Mutating a nanobody against a Bifidobacterium GIY-YIG domain-containing protein

Target, the GIY-YIG domain-containing protein from Bifidobacterium (possibly a single domain of it): MTISFPRIIFPLELFGHYRENDKASWKNTLSRQQGVYVITNTDNGKLYVGSATGRNGIYQRWQDYIRDGHGNDTGLIAIVKQHGLEYVQAHFRYTLLEHYDFTVPKDVVLARESYWKETLDTRKHGYNGN

Starting nanobody, numbered sequentially along the chain: QVQLQESGGGLVQAGGSLRLSCAASGRTSSTKVMGWFRQAPGKEREFVATVLRKISSIVYADFVKGRFTLSRDNAKNMVYLQMNSLKPEDTAVYYCGASLSYANFVAPSSYNYWGQGTQVTVSS

Backbone model:
Amino acid sequence: MTISFPRIIFPLELFGHYRENDKASWKNTLSRQQGVYVITNTDNGKLYVGSATGRNGIYQRWQDYIRDGHGNDTGLIAIVKQHGLEYVQAHFRYTLLEHYDFTVPKDVVLARESYWKETLDTRKHGYNGN
Amino acid sequence: QVQLQESGGGLVQAGGSLRLSCAASGRTSSTKVMGWFRQAPGKEREFVATVLRKISSIVYADFVKGRFTLSRDNAKNMVYLQMNSLKPEDTAVYYCGASLSYANFVAPSSYNYWGQGTQVTVSS
Repeated sequence: MTISFPRIIFPLELFGHYRENDKASWKNTLSRQQGVYVITNTDNGKLYVGSATGRNGIYQRWQDYIRDGHGNDTGLIAIVKQHGLEYVQAHFRYTLLEHYDFTVPKDVVLARESYWKETLDTRKHGYNGN
Repeated sequence: QVQLQESGGGLVQAGGSLRLSCAASGRTSSTKVMGWFRQAPGKEREFVATVLRKISSIVYADFVKGRFTLSRDNAKNMVYLQMNSLKPEDTAVYYCGASLSYANFVAPSSYNYWGQGTQVTVSS
């Protein structure tokens, strides 16, 4: 039996606020972790699975989403171009699925990203084109 | 394969509270999404709140956040909707739904199983 880690849902709005009020603890934690996460569009029920494997961890990756709405992900760029940044800010929610320290090889994290894309069917019914 | 039965509806004054229950039976382990929709007379069934079971994520429609809370009791195969600060606009038949897919979980057409509904009436 796999015990699930606590799933933290950070609405884009809440994530920014939470960061400011508990900044040192959460920034340090999220900057030191790789992870796999899901973005939920609450307007239409579509999902996007992504991962953060860069050296500044989950924190930097989610900062990218906060800044431009899409983090340069092709499927999300189209949404921002069609509906604007304000739409993404209102409707996107971010859920951390798995997290790892940086001793875990990047390939392991990417394999978990693929597992969640399949499990949540985001290639067919979400924003993960591939 | 999955049967859903709602309860807990009724008449309540504006500002009041109700707790809706949905009992699930049958092959409940096959469902990926479970949640609540509502339908007022002459309107389409609309998304209220749902849980994505594999990730235990709960999603609320924008209009009900802060007032409604969805929760689960997995041992009893129950899903609950605690509704607080009720308004006359919340008057509707509330349906429990379950889906075998994560696709478009805010759309009623994506749900495979429905209960028969429970009436919620909020008087001013």

All structures and binding effects described here were computed, and none was measured.

Round 1 introduced Ser57Leu in the nanobody's CDR2, and the mutant was predicted to bind better. The serine had only grazed the target's strand residues Ile9 and Thr95, whereas the leucine rested against Thr95. A longer, nonpolar side chain probably covered this surface more fully. Elsewhere, the binder's Lys32 gained a salt bridge to target Asp121, and its Phe105 lost contact with target Thr40. The mutant became the parent sequence.

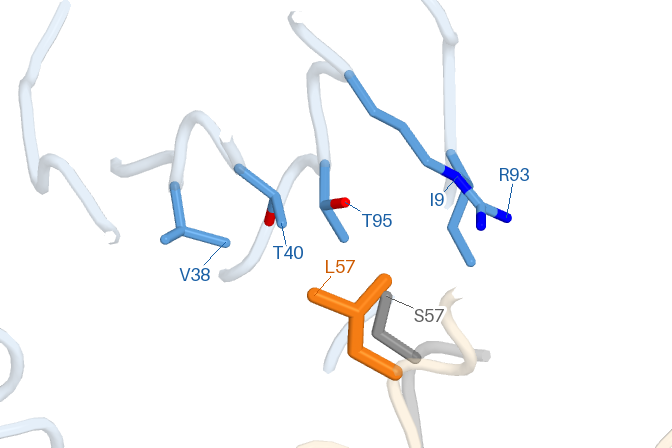
Ser57Leu near target Ile9, Val38, Thr40, Arg93 and Thr95, with the old side chain in gray, the new one in orange and target residues in blue. Dashes in these pictures mark polar contacts in a single prediction; the text goes by what most predictions agree on, which may be fewer bonds.

Round 2 combined Phe105Tyr and Val106Arg in CDR3, for a large predicted loss. In the parent, Phe105 lay against target Gly45 and Leu47, and Val106 against Asn44 and Gly45. The mutant could not be placed reliably on the target, so its contacts were unknown. An added hydroxyl or a long, charged arginine might have suited these close nonpolar contacts poorly. Both mutations were discarded.

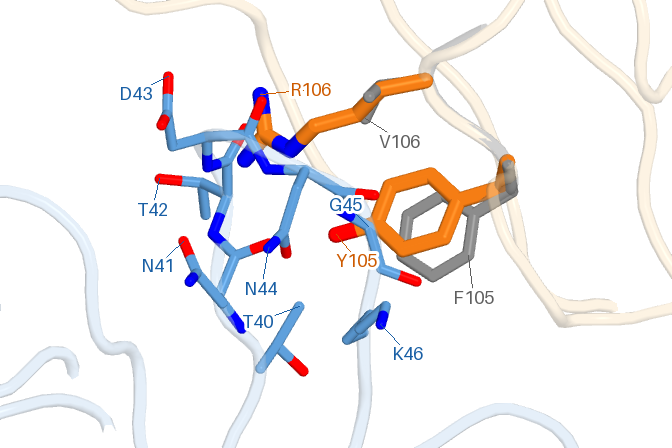
Phe105Tyr and Val106Arg, overlaid on the parent's pose, beside target residues Thr40 through Lys46.

With Leu52Phe in CDR2, round 3 made the modelled interface deteriorate sharply. The leucine had touched target Leu47, and the phenylalanine reached both Leu47 and Leu120. The binder's Val59 and Phe105 also picked up target Thr40, and its Asp62 formed a salt bridge with target Arg93. However, binder Lys54 lost target Trp116, binder Ile55 lost target Leu97, and the Lys32 salt bridge disappeared. The ring may have shifted the nanobody away from contacts that mattered more than those it gained. Leu52 was kept.

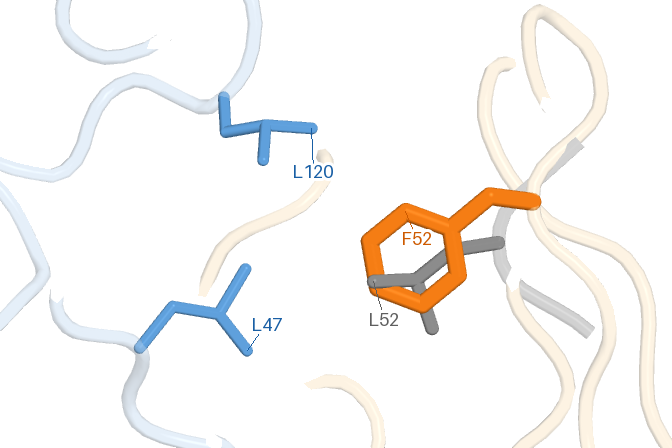
Leu52Phe with target Leu47 and Leu120.

In round 4, the CDR2 pair Leu57Asp and Val59Gly was predicted to bind much worse. Leu57 had covered target Thr95, and Val59 had met Thr42 in a target loop. No dependable binding mode emerged for the mutant. Aspartate is costly to bury and glycine has no side chain to offer, so either could have undone the packing here. The parent sequence stayed as it was.

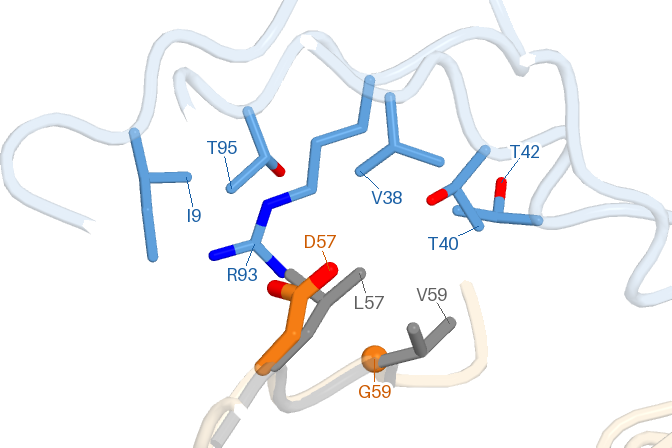
Leu57Asp and Val59Gly, overlaid on the parent's pose, near target Ile9, Thr40, Thr42 and Thr95.

Round 5 paired Leu52Trp with Leu57Ile, and the mutant underperformed badly in silico. The parent's leucines had contacted target Leu47 and Thr95 respectively, but the placement of their replacements was uncertain. Tryptophan might have repeated the trouble seen with phenylalanine at position 52, although isoleucine, which branches closer to the backbone than leucine, could also have contributed. Neither was retained.

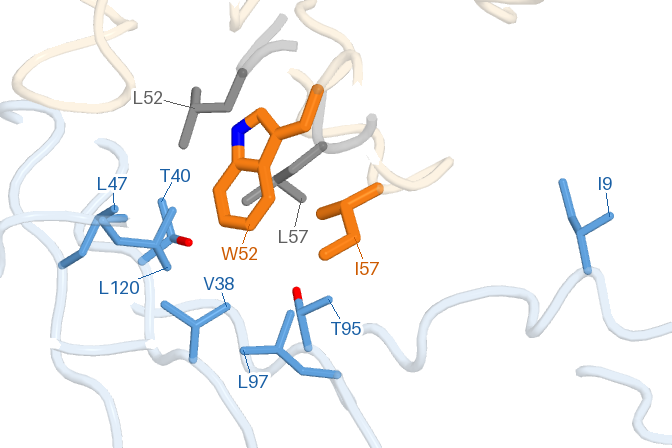
Leu52Trp and Leu57Ile among target Ile9, Val38, Leu47, Thr95 and Leu120.

Leu52Met and Ile55Met, both in CDR2, gave a large predicted loss in round 6. Leu52 had sat against target Leu47, while Ile55 had occupied a hydrophobic patch formed by target Leu97, Trp116 and Leu120. The mutant had no trustworthy pose. Methionine is also nonpolar, but it is unbranched and flexible, which suggested that shape mattered at one or both positions. The pair was dropped.

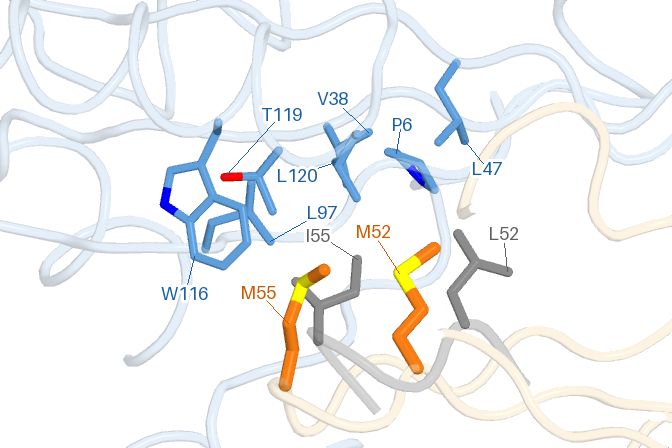
Leu52Met and Ile55Met near target Leu47, Leu97, Trp116 and Leu120.

Round 7 tested Ile58Trp in CDR2 with Tyr102Trp in CDR3, and the modelled interface deteriorated greatly. Ile58 had made no consistent contact with the target, whereas Tyr102 had leaned on Leu120 in a target helix. The mutant's position on the target was unresolved. A bulky indole could have crowded that helix from position 102 or disturbed the nanobody's own structure from position 58. The parent was kept.

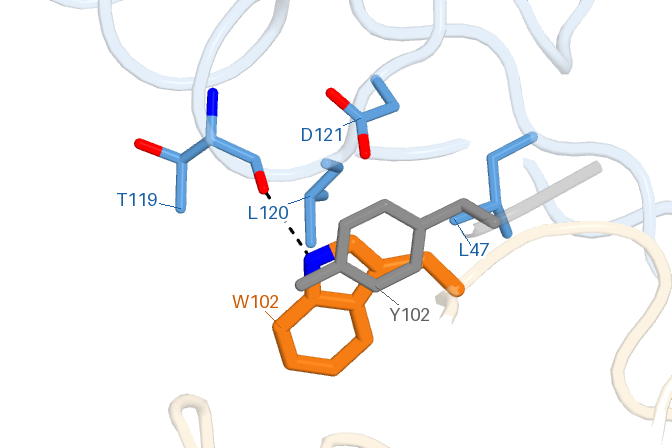
Tyr102Trp beside target Leu47, Thr119, Leu120 and Asp121.

Round 8 brought Ile55Leu and Tyr102Phe, which together were predicted to bind far worse. Leu55 retained the isoleucine's contacts with target Leu97, Trp116 and Leu120, and Phe102 still touched Leu120. The one contact lost was between binder Lys54 and target Trp116, as had also happened in round 3. The contacts did little to explain so large an effect from such conservative changes, and neither mutation was carried forward.

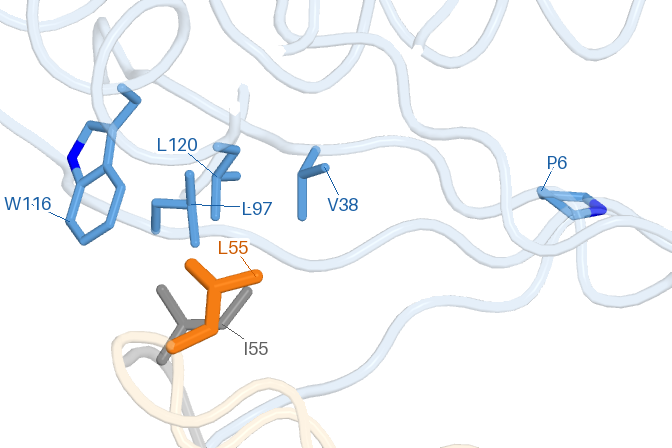
Ile55Leu with target Pro6, Val38, Leu97, Trp116 and Leu120.

In round 9, Lys54Leu in CDR2 and Asn104Glu in CDR3 produced a predicted gain. Lys54 had lain along the target's helical residues Trp116 and Thr119, and the leucine kept only Trp116. Asn104 had just brushed target Asn44 and Gly45, whereas the glutamate settled against Lys46. Leucine plausibly suited the tryptophan's nonpolar face, and glutamate the lysine's positive charge, although no salt bridge was seen between them. Binder Phe105 regained target Thr40, while the Lys32 salt bridge was lost and so appeared dispensable. The credit could not be divided between the mutations, and both entered the parent sequence.

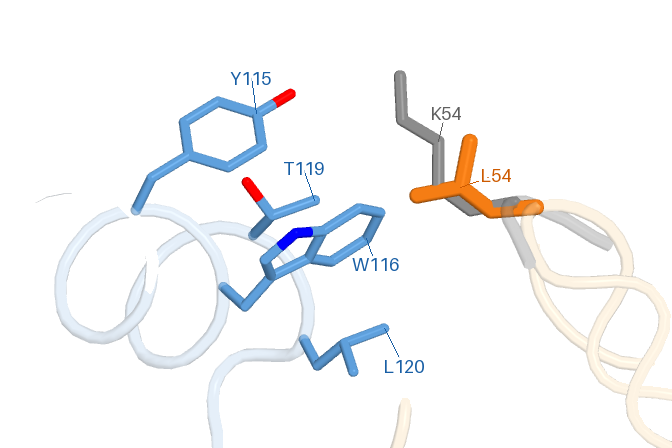
Lys54Leu beside target Tyr115, Trp116, Thr119 and Leu120.

Phe105Met, in round 10, left predicted binding about the same. The phenylalanine had touched target Thr40 and Gly45, and the methionine touched Gly45 and Leu47. Binder Leu57 traded target Ile9, which it contacted in this parent, for Val38 and Thr40. Binder Leu52 lost target Leu47, and binder Glu104 lost target Lys46. These exchanges seemed to cancel out, suggesting that position 105 did not need an aromatic ring. The parent retained Phe105.

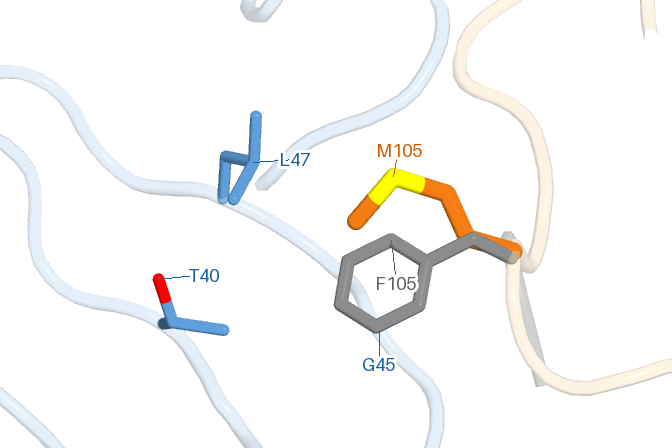
Phe105Met with target Thr40, Gly45 and Leu47.

Round 11 joined Leu57Phe to Glu104Asp, and the mutant underperformed the parent by a wide margin in silico. Phe57 kept the leucine's contact with target Ile9 and added Thr40. Asp104 formed a salt bridge with target Lys46, where the glutamate had simply rested against it, and binder Leu54 reached target Thr119. These apparently favorable contacts did not explain the result. As in round 3, a richer set of contacts came with a poorer prediction, and the mutant was set aside.

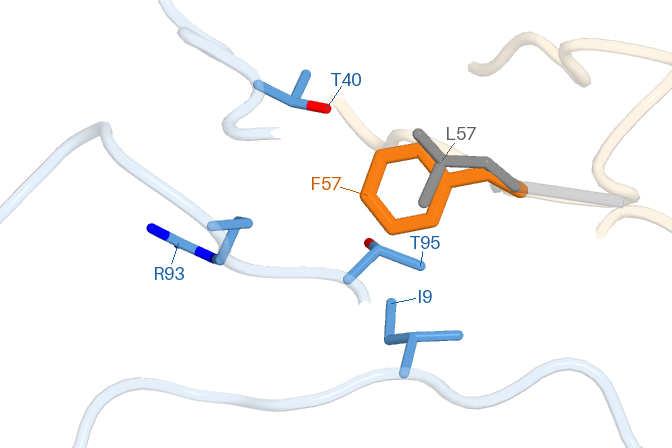
Leu57Phe near target Ile9, Thr40, Arg93 and Thr95.

With Ser99Ala and Ser110Asn in CDR3, the modelled interface improved in round 12. Neither position touched the target consistently before or after mutation, so direct contacts could not account for the change. One or both may have helped CDR3 hold its bound shape, though this was only an inference. Both were carried into the parent sequence.

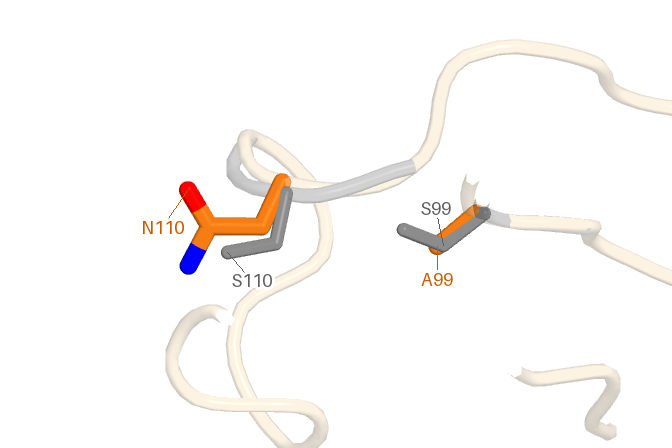
Ser99Ala and Ser110Asn, with no target residue close enough to be drawn.

Round 13 tried Leu57Lys with Glu104Gln and gave a large predicted loss. Leu57 had spanned target Ile9 and Thr95, and Glu104 had met target Lys46. No reliable complex was obtained for the mutant. It placed a charge at a largely nonpolar contact and removed the negative charge beside Lys46, and either change could have been costly. Both were rejected.

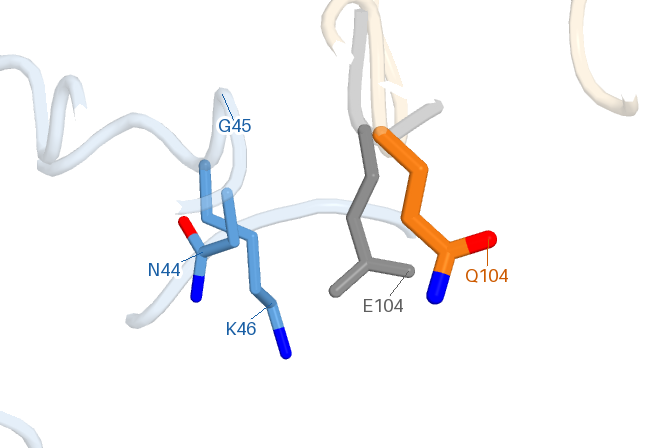
Glu104Gln, overlaid on the parent's pose, beside target Asn44, Gly45 and Lys46.

In round 14, Ile55Tyr and Val106Leu were predicted to bind much worse. Ile55 had sat against target Leu97 and Trp116, and Val106 against the target's loop residues Asp43 and Asn44. Where the mutant would sit was unclear. Both replacements were larger and lacked the original branching next to the backbone, so a poor fit at either site was plausible. The parent was unchanged.

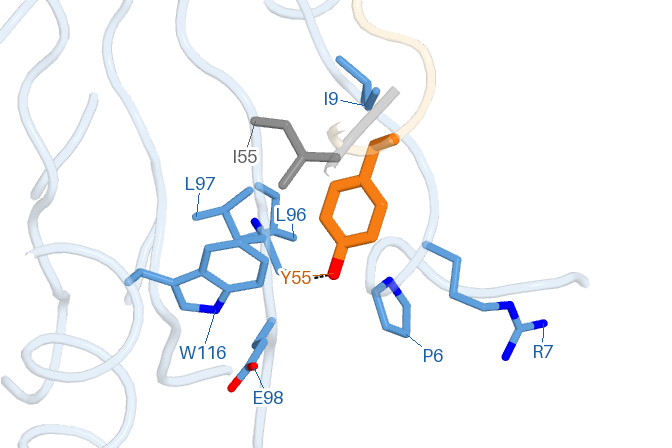
Ile55Tyr among target Pro6, Arg7, Ile9, Leu97 and Trp116.

Round 15 combined Thr31Ile in CDR1 with Ser109Glu in CDR3, and the mutant performed about as well as the parent in silico. Neither the old nor the new side chains made lasting contact with the target, which was consistent with the added hydrophobicity and charge having little net effect. They were not adopted.

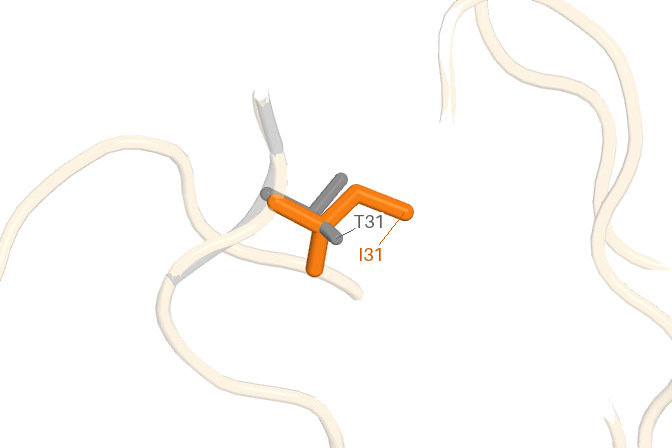
Thr31Ile, with no target residue close enough to be drawn.

Round 16 tested Leu57Lys alone, and the modelled interface deteriorated severely. The leucine had bridged target Ile9 and Thr95, while the lysine mutant could not be positioned with any certainty. Burying a charge there, possibly near the like-charged target Arg93, was a likely cause. This mutation was therefore enough to account for the loss in round 13, which left the effect of Glu104Gln unknown. Leu57 stayed.

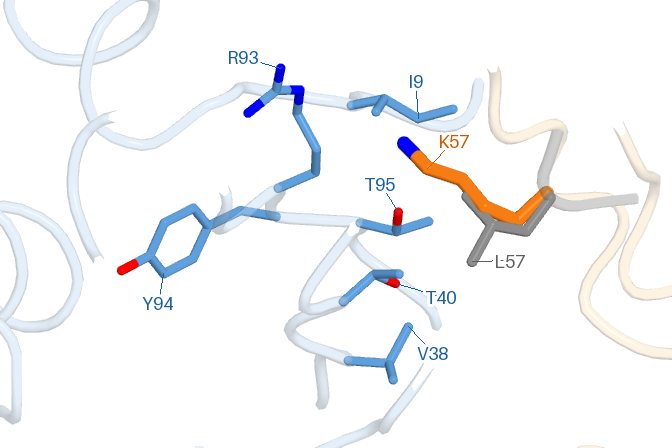
Leu57Lys, overlaid on the parent's pose, near target Ile9, Val38, Thr40, Arg93 and Thr95.

Leu52Phe and Tyr102Gly brought a large predicted loss in round 17. Leu52 had contacted target Leu47 and Tyr102 had contacted target Leu120, but the mutant lacked a credible pose. Leu52Phe had already fared poorly alone in an earlier parent, and removing the nearby tyrosine ring did not rescue it. The glycine's own effect could not be separated, and both mutations were discarded.

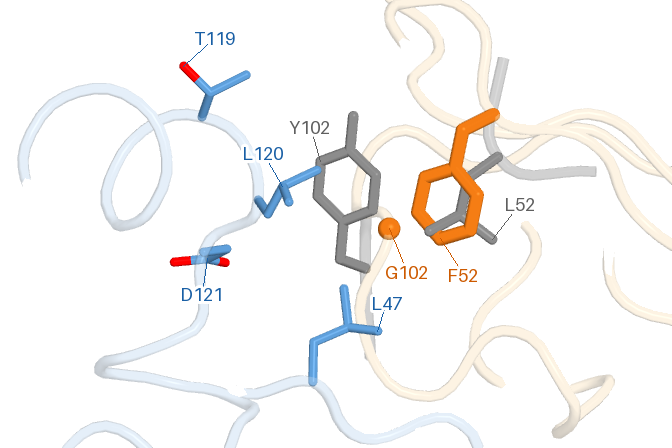
Leu52Phe and Tyr102Gly near target Leu47, Thr119, Leu120 and Asp121.

The best design overall was the parent sequence established in round 12, carrying Lys54Leu, Ser57Leu, Ser99Ala, Asn104Glu and Ser110Asn. It was predicted to bind far better than the starting nanobody, and its interface was modelled with confidence.

Final sequence: QVQLQESGGGLVQAGGSLRLSCAASGRTSSTKVMGWFRQAPGKEREFVATVLRLISLIVYADFVKGRFTLSRDNAKNMVYLQMNSLKPEDTAVYYCGAALSYAEFVAPSNYNYWGQGTQVTVSS

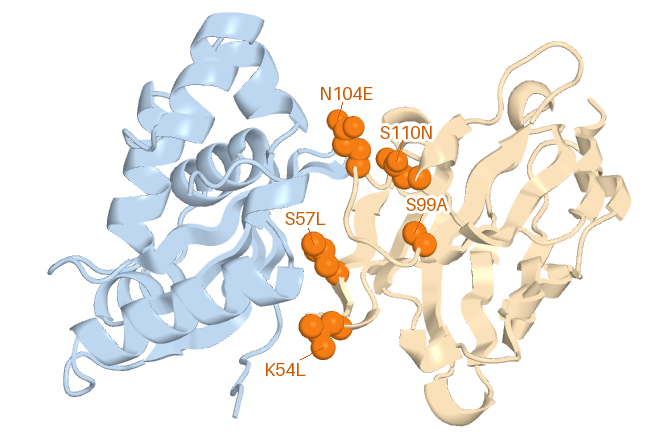
The whole final complex, with the target in pale blue, the binder in pale orange and side chains that differ from the start as orange spheres.

For this target, the predictions favored a mostly nonpolar interface built from CDR2 and CDR3. In CDR2, they favored medium-sized, branched aliphatic side chains: Leu52 on target Leu47, Leu54 on Trp116, Ile55 on Leu97 and Trp116, Leu57 on Ile9 and Thr95, and Val59 on Thr42. The evidence was most direct at position 57, where leucine outperformed serine and lysine, and at position 52, where it outperformed phenylalanine.

In CDR3, the favored design placed Tyr102 on target Leu120, the small Ala103 on His125, Glu104 beside Lys46, Phe105 on Thr40 and Gly45, and Val106 on Asp43 and Asn44. Methionine served about equally well at position 105. Glu104 and Leu54 were supported only as a pair, as were Ala99 and Asn110, which lay outside the contact surface.

The predictions argued against an aromatic ring at position 52 and a positive charge at position 57. Every variant that replaced Ile55, Val59, Tyr102 or Val106 also fared much worse, although each carried a second mutation. Extra contacts and salt bridges did not by themselves bring a predicted gain, and close-fitting nonpolar side chains appeared to be the safer choice.